# Fitting a helix to a DUF4440 surface

The site on this DUF4440 domain-containing protein poses a mixed chemical problem. Hydrophobic side chains from its strands lie beside a helix bearing a proline and acidic residues, with polar backbone groups in between. A binder has to cover the greasy parts without leaving buried polar groups short of partners.

The target sequence is: MNNSVEEVREVLERYIKGTYTADIPMLESVFHIEARMTGYLGDQLLIGTPAPFIEDMGSQASMKEQGIPYQAEVRDVEVNGSVAKATVHETGFRGSAELVDHFHLLCENGEWKIISKTFTTIG

The starting design, a 63-residue minibinder, is: MSPADILALIRIFIFLNGGNPDESQFRALMESLLERGKIDEAQFEQAMRLFREEAEKARRRRQ

Co-folded model of the target and the binder:
């Protein structure tokens, strides 16, 4: 039984659920304290930490409360020892945005955490 | 929050509001960050100035 792949998948499922429900503690729990979040929203480059994303999620009613048909799928999970990568494909983010997130993760003290999210809007 | 994170937050806010952001709503977010000690008063004023610049760029792109 390969529990590491399932553990990494569970971290990304928490990311997805935390995003949909705007569960700030859950979102904070999936990121390493040193995590970076960098990418493109349309043609606008964002470089930083997860904090802006998390603050934005907490600033409004959640997508769940608004009934938005957000969907996300974890793809391409690969684990090598204590490091991993995975992709999340999202549709309907805030009602209309489609995104691809490329994640890198590491396991530290028995816990898998996201150390890097690189993303782009599609379309 | 770092200057890069503040700019990222501004760009997230503008993008998710269709390029037509409500300054009062953004100000309320910045006031919350100030009250929670996540930014100081100088950062608050800089964020509001930067927000207006970014919002104006977004408005011009739609015209």
């Amino acid at each position: 039984m390969n529990n590491s792949v399932e553990e990494v998948r569970e971290v990304l499922e928490r990311y997805i659920k935390g995003t949909y429900t705007a569960d700030i503690p859950m979102l904070e729990s999936v990121f390493h304290i040193e995590a970076r979040m960098t990418g493109y929203l349309g043609d606008q480059l964002l470089i930083g930490t997860p904090a802006p994303f998390i603050e934005d999620m907490g600033s409004q009613a959640s997508m769940k409360e608004q009934g938005i048909p957000y969907q996300a799928e974890v793809r391409d999970v690969e684990v090598n020892g204590s490091v991993a990568k995975a992709t999340v494909h999202e549709t309907g983010f805030r009602g209309s945005a489609e995104l691809v997130d490329h994640f890198h993760l590491l396991c530290e003290n028995g816990e898998w955490k996201i150390i890097s999210k690189t993303f782009t809007t599609i379309g | 929050m770092s200057p890069a994170d503040i700019l990222a937050l501004i760009r997230i806010f503008i993008f998710l509001n269709g390029g037509n952001p409500d300054e009062s709503q953004f100000r309320a977010l910045m006031e919350s960050l100030l009250e929670r000690g996540k930014i100081d008063e100088a950062q608050f004023e800089q964020a509001m100035r930067l927000f207006r610049e970014e919002a104006e760029k977004a408005r011009r792109r739609r015209q």

All structures and effects on binding here are computed, not measured, and reflect how a structure prediction model rates the interface.

The binder's first helix makes most of the contact, lying across target L41, L46 and P52. Its second helix meets target E55, and its third reaches target D43. Each trial makes substitutions in the baseline, the best binder design so far.

## Helix 2 and the end of helix 1

Trial 1 makes R36Q, and predicted binding is reduced. Binder R36 forms a salt bridge with target E55, whereas the shorter, neutral glutamine finds no lasting partner. Binder K38 pairs with that glutamate instead, apparently without making up the loss.

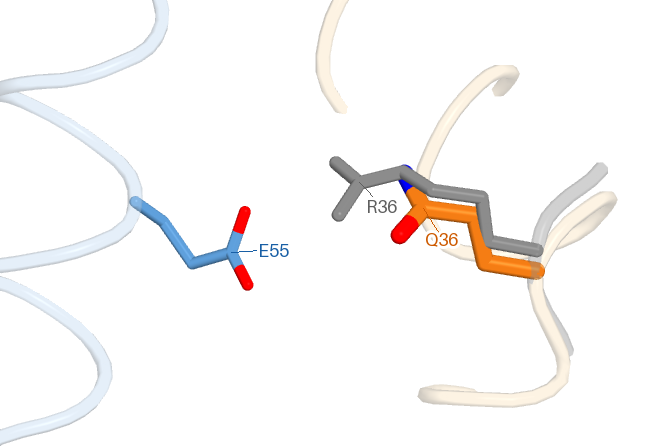
R36Q beside target E55, with the old side chain in gray, the new one in orange and target residues in blue. Each close-up shows one of several predicted models, with close polar atoms joined by dashes; the text follows the consensus of the predictions, so the two can differ.

Trial 2, L16Y, is expected to be a stronger binder and becomes the baseline. The leucine rests against target F93 and R94, and tyrosine keeps both contacts while also reaching target L41. The broader aromatic side chain probably covers this largely hydrophobic patch more completely.

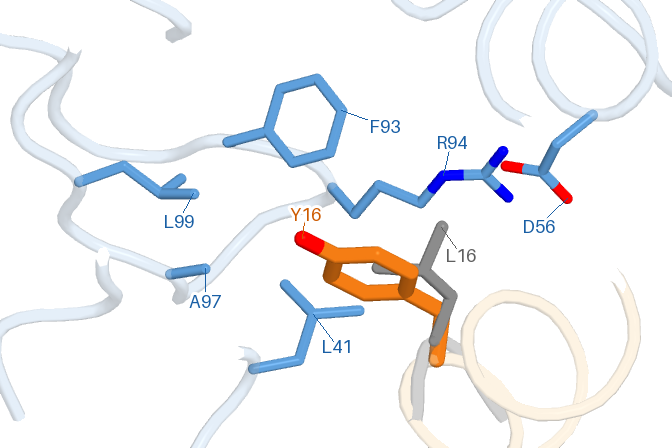
L16Y among target L41, F93, R94 and their neighbors.

## The N-terminus and the target's strands

Trial 3 combines M1I+R11L+R61T, and predicted binding is greatly reduced. Binder position 1 loses target P52, and position 61 loses the hydrogen bond it makes to target Q44 in this baseline. Binder L11 still touches target L46, but its side chain cannot replace arginine's hydrogen bond to the backbone of target L45. Any of these losses could matter.

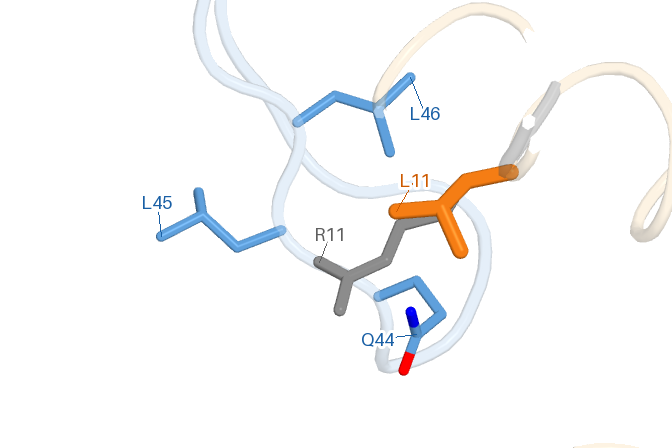
R11L next to target Q44, L45 and L46.

Trial 4, M1R alone, is far inferior by the score. A nonpolar contact with target P52 gives way to a salt bridge with target E55, and binder R61 loses its hydrogen bond to target Q44. Exposed salt bridges often contribute little, and this one may compete with binder R36.

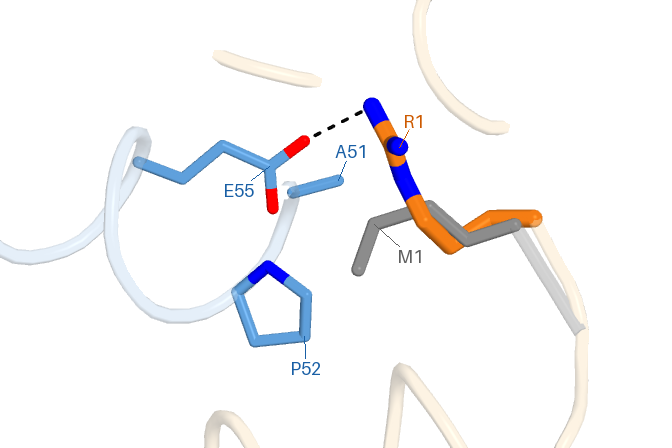
M1R near target A51, P52 and E55.

With F15M in trial 5, predicted binding is reduced. Phenylalanine spans target L41 and T121, while methionine reaches only L41. The flat, rigid ring seems to cover this stretch better than a flexible chain does.

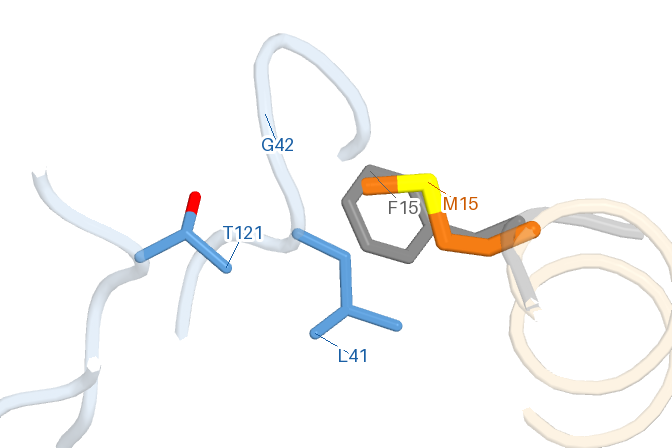
F15M with target L41, G42 and T121.

## Along the face of helix 1

Trial 6, A4Y+A8T+L33N, is expected to be a much weaker binder. Binder Y4, like the alanine, only grazes target I47. Binder T8 adds a hydrogen bond to that residue's backbone, and N33 makes one to target E55. Meanwhile, binder M1 and R61 lose their links to target P52 and Q44. The new hydrogen bonds may not repay the cost of shedding water, though no substitution is isolated.

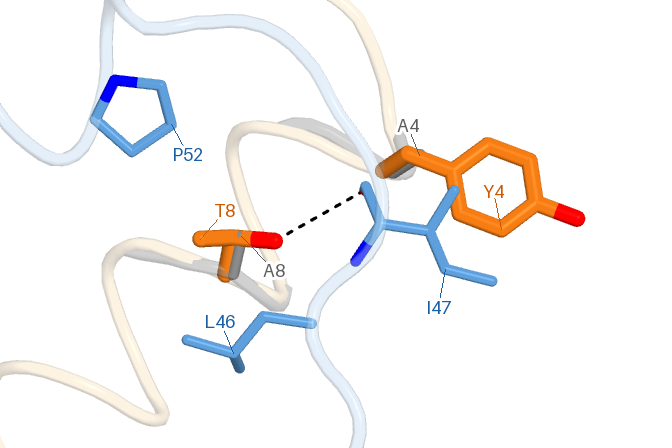
A8T and A4Y alongside target L46, I47 and P52.

Trial 7 makes D5Y+L9M+R11N and is far inferior by the score. The variant cannot be placed reliably, so its contacts are unknown. In the baseline, binder D5 hydrogen-bonds to both the backbone and side chain of target T49, L9 meets target P52 and D56, and R11 bonds to the backbone of target L45. Disturbing both polar attachments together plausibly unseats the helix.

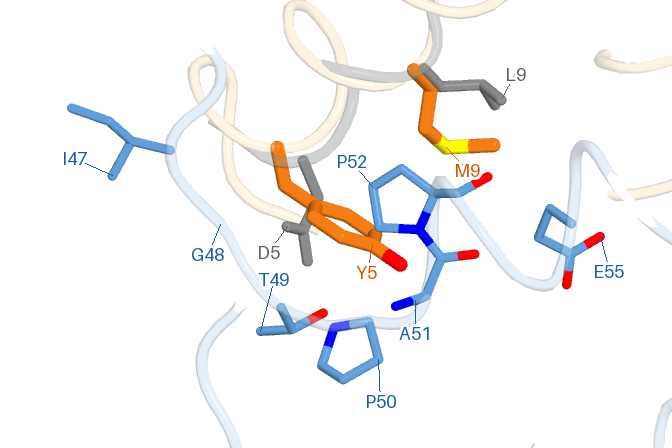
D5Y and L9M, with the variant laid onto the earlier design's pose, near target T49, P52 and E55.

In trial 8, A4R+I6L+I12M leaves predicted binding essentially unchanged, and the baseline stays. Binder R4 settles against target I47, M12 adds target F53 to isoleucine's contacts, and position 6 remains out of contact. Binder M1 loses target P52 with no net penalty, so that contact alone may not explain the earlier drops.

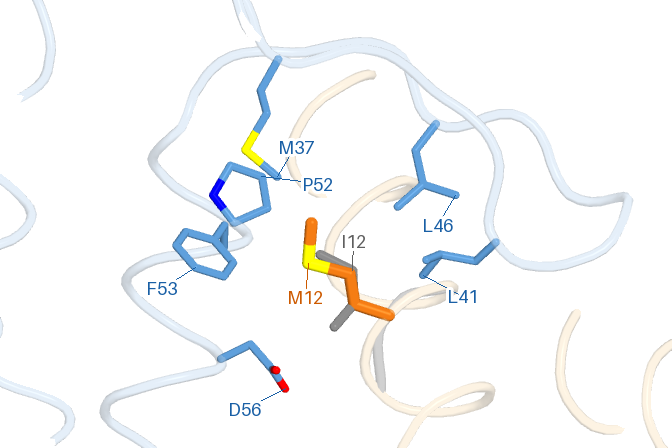
I12M surrounded by target L41, L46, P52, F53 and D56.

Trial 9 makes A4D+Y16F+Q25R, and predicted binding is improved, so all three substitutions enter the baseline. The contacts do not explain the gain. Binder F16 meets target L41, F93 and R94 as tyrosine does, D4 only brushes target I47, and position 25 stays off the target. The tyrosine hydroxyl appears dispensable, but the credit belongs to the combination.

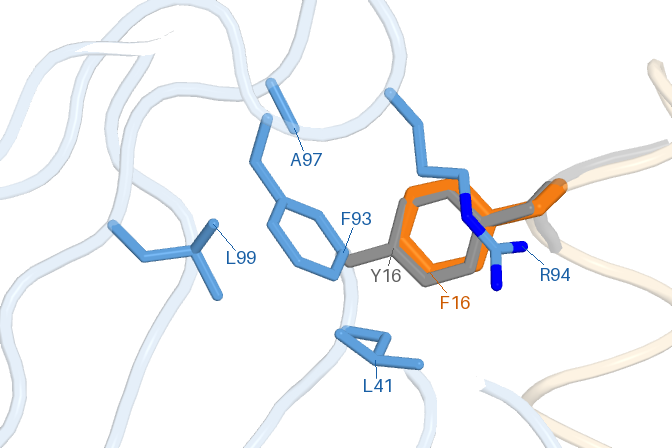
Y16F among target L41, F93, R94, A97 and L99.

Trial 10, A8I+L9F+R11M, is expected to be a far weaker binder. Binder I8 newly reaches target M37 and G48, and F9 adds target E55 and D56. However, binder M11 lacks the hydrogen bond to target L45, and I12 loses target L41 and L46. The added bulk may shift the helix away from its original fit.

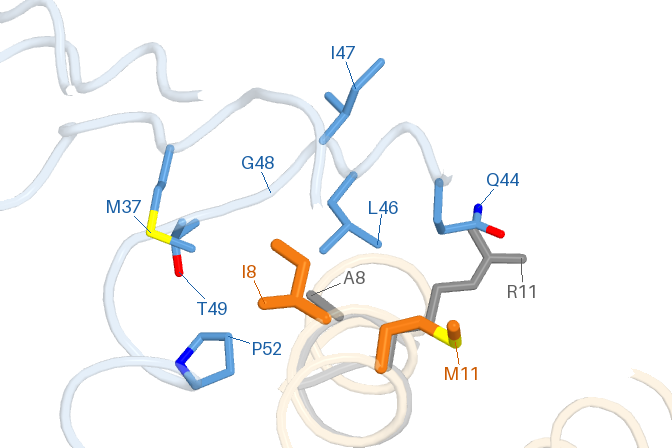
A8I and R11M with target M37, Q44, L46, G48 and P52.

## The flanking helices and the center of the site

Trial 11, I10V+L33M+D40T, is about level by the score and is not kept. Binder M33 lies against target E55 as leucine does, while positions 10 and 40 have no persistent target partner before or after. New contacts from binder M1 to target A51 and binder L29 to target S59 bring no evident benefit.

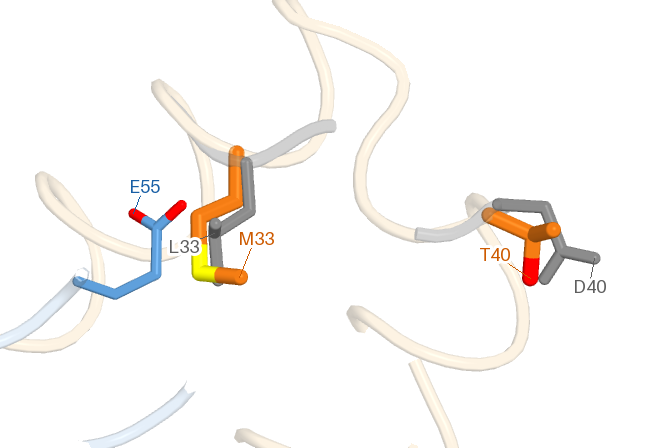
L33M and D40T, shown with target E55.

Trial 12 makes E53R, and predicted binding is about the same, leaving the baseline in place. Neither side chain engages the target from this spot on helix 3, which probably explains why a charge reversal is tolerated.

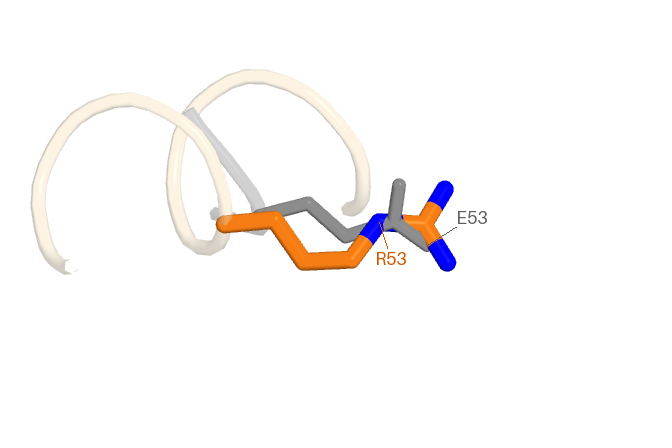
E53R, with no target residue close enough to be drawn.

Trial 13 tests I12M alone, and predicted binding is effectively unchanged. Methionine keeps the contacts with target L41, L46, P52 and D56 and again adds F53. This central position seems to accept either hydrophobic shape, and the baseline retains isoleucine.

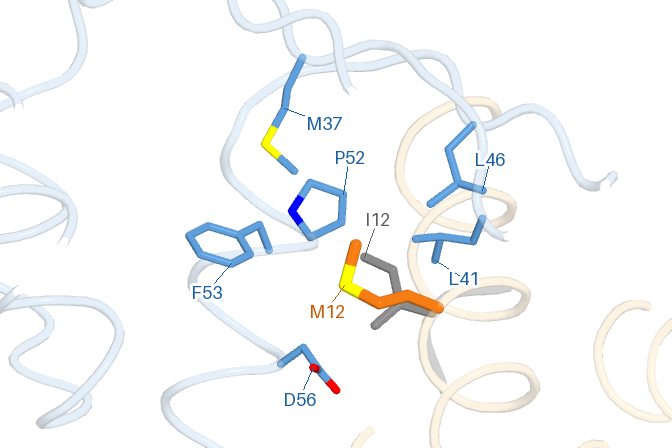
I12M with target M37, L41, L46, P52, F53 and D56.

Trial 14, F15M+L29V+L33F, is far inferior by the score. Binder M15 again loses target T121, V29 gives up a faint contact with target S59, and F33 stays against target E55, now joined by binder K38. The drop exceeds that of F15M alone on the earlier baseline, suggesting that the helix 2 substitutions add a cost.

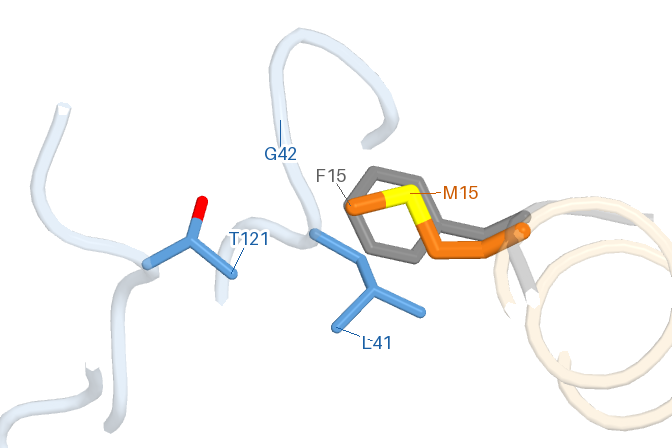
F15M beside target L41, G42 and T121.

## Around the target's helix and loops

With A8I+L29M+K38Y in trial 15, predicted binding is sharply reduced. Binder I8 gains target I47, but binder M1 and I12 both lose target P52. Binder M29 only skims target E55 and S59, and Y38 loses lysine's marginal contact with that glutamate. Crowding at position 8 is again a plausible cause, though it is never tested alone.

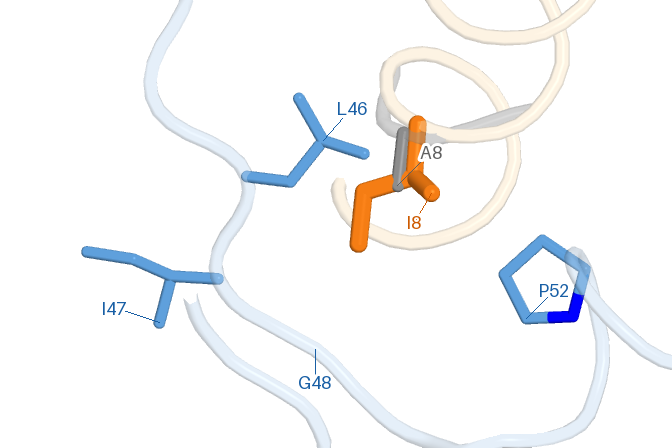
A8I near target L46, I47, G48 and P52.

Trial 16, D5E+I12L+L29F, is expected to be a weaker binder. Binder E5 preserves the hydrogen bonds to target T49, L12 keeps isoleucine's partners, and F29 spreads over target E55, D56 and S59. Binder K38 gains a salt bridge to target E55, while M1 leaves target P52. These contacts offer no clear explanation.

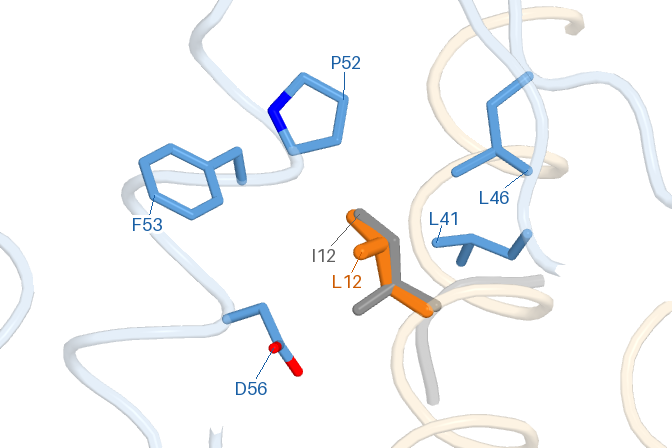
I12L among target L41, L46, P52, F53 and D56.

Trial 17 makes D5S+F16Q+E54I, and predicted binding is greatly reduced. No dependable bound arrangement emerges. Serine may be too short to reproduce aspartate's bonds to target T49, and polar glutamine probably suits the patch around target F93 poorly. Binder E54 has only a glancing contact with target Q44 to lose.

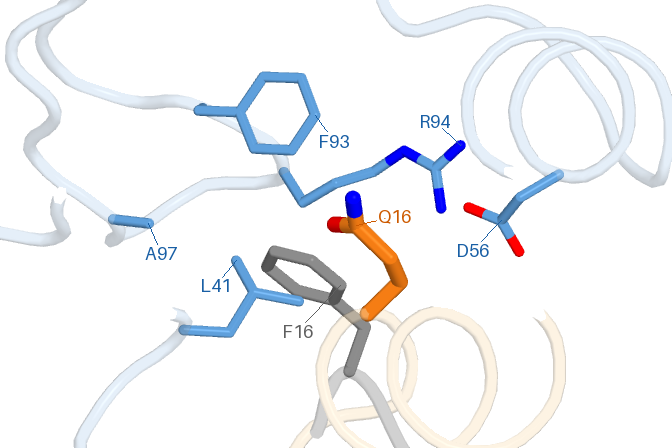
F16Q with target L41, D56, F93, R94 and A97.

## The whole interface

The best design overall comes from trial 9: MSPDDILALIRIFIFFNGGNPDESRFRALMESLLERGKIDEAQFEQAMRLFREEAEKARRRRQ

It carries A4D+L16F+Q25R relative to the start and is expected to be a much stronger binder, with a confidently predicted interface.

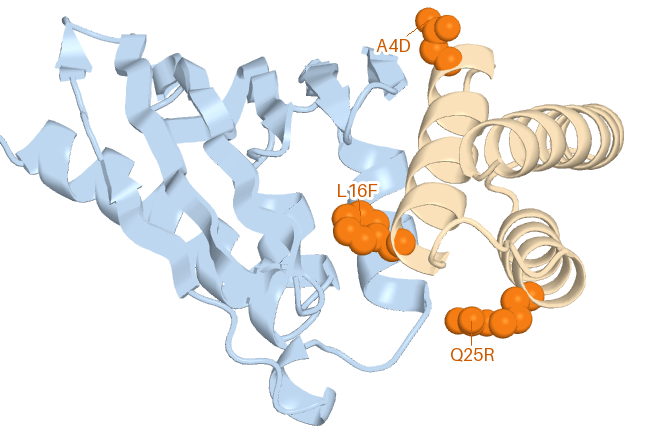
The final complex, with the target in pale blue, the binder in pale orange and side chains that differ from the start as orange spheres.

The predictions favor a hydrophobic helix face with aromatic rings at binder positions 15 and 16, the first spanning target L41 and T121 and the second meeting target L41, F93 and R94. Position 12 takes isoleucine or methionine. At the edges, arginine is preferred to glutamine at position 36, opposite target E55, and methionine to arginine at position 1. Single substitutions support each of these preferences.

Combined substitutions suggest, less certainly, keeping a small alanine at binder position 8 against target L46 and P52, aspartate at 5 to hydrogen-bond with target T49, and arginine at 11 to reach the backbone of target L45. The predictions argue against enlarging position 8, removing those polar attachments or giving up either ring, even when the resulting design picks up new contacts elsewhere.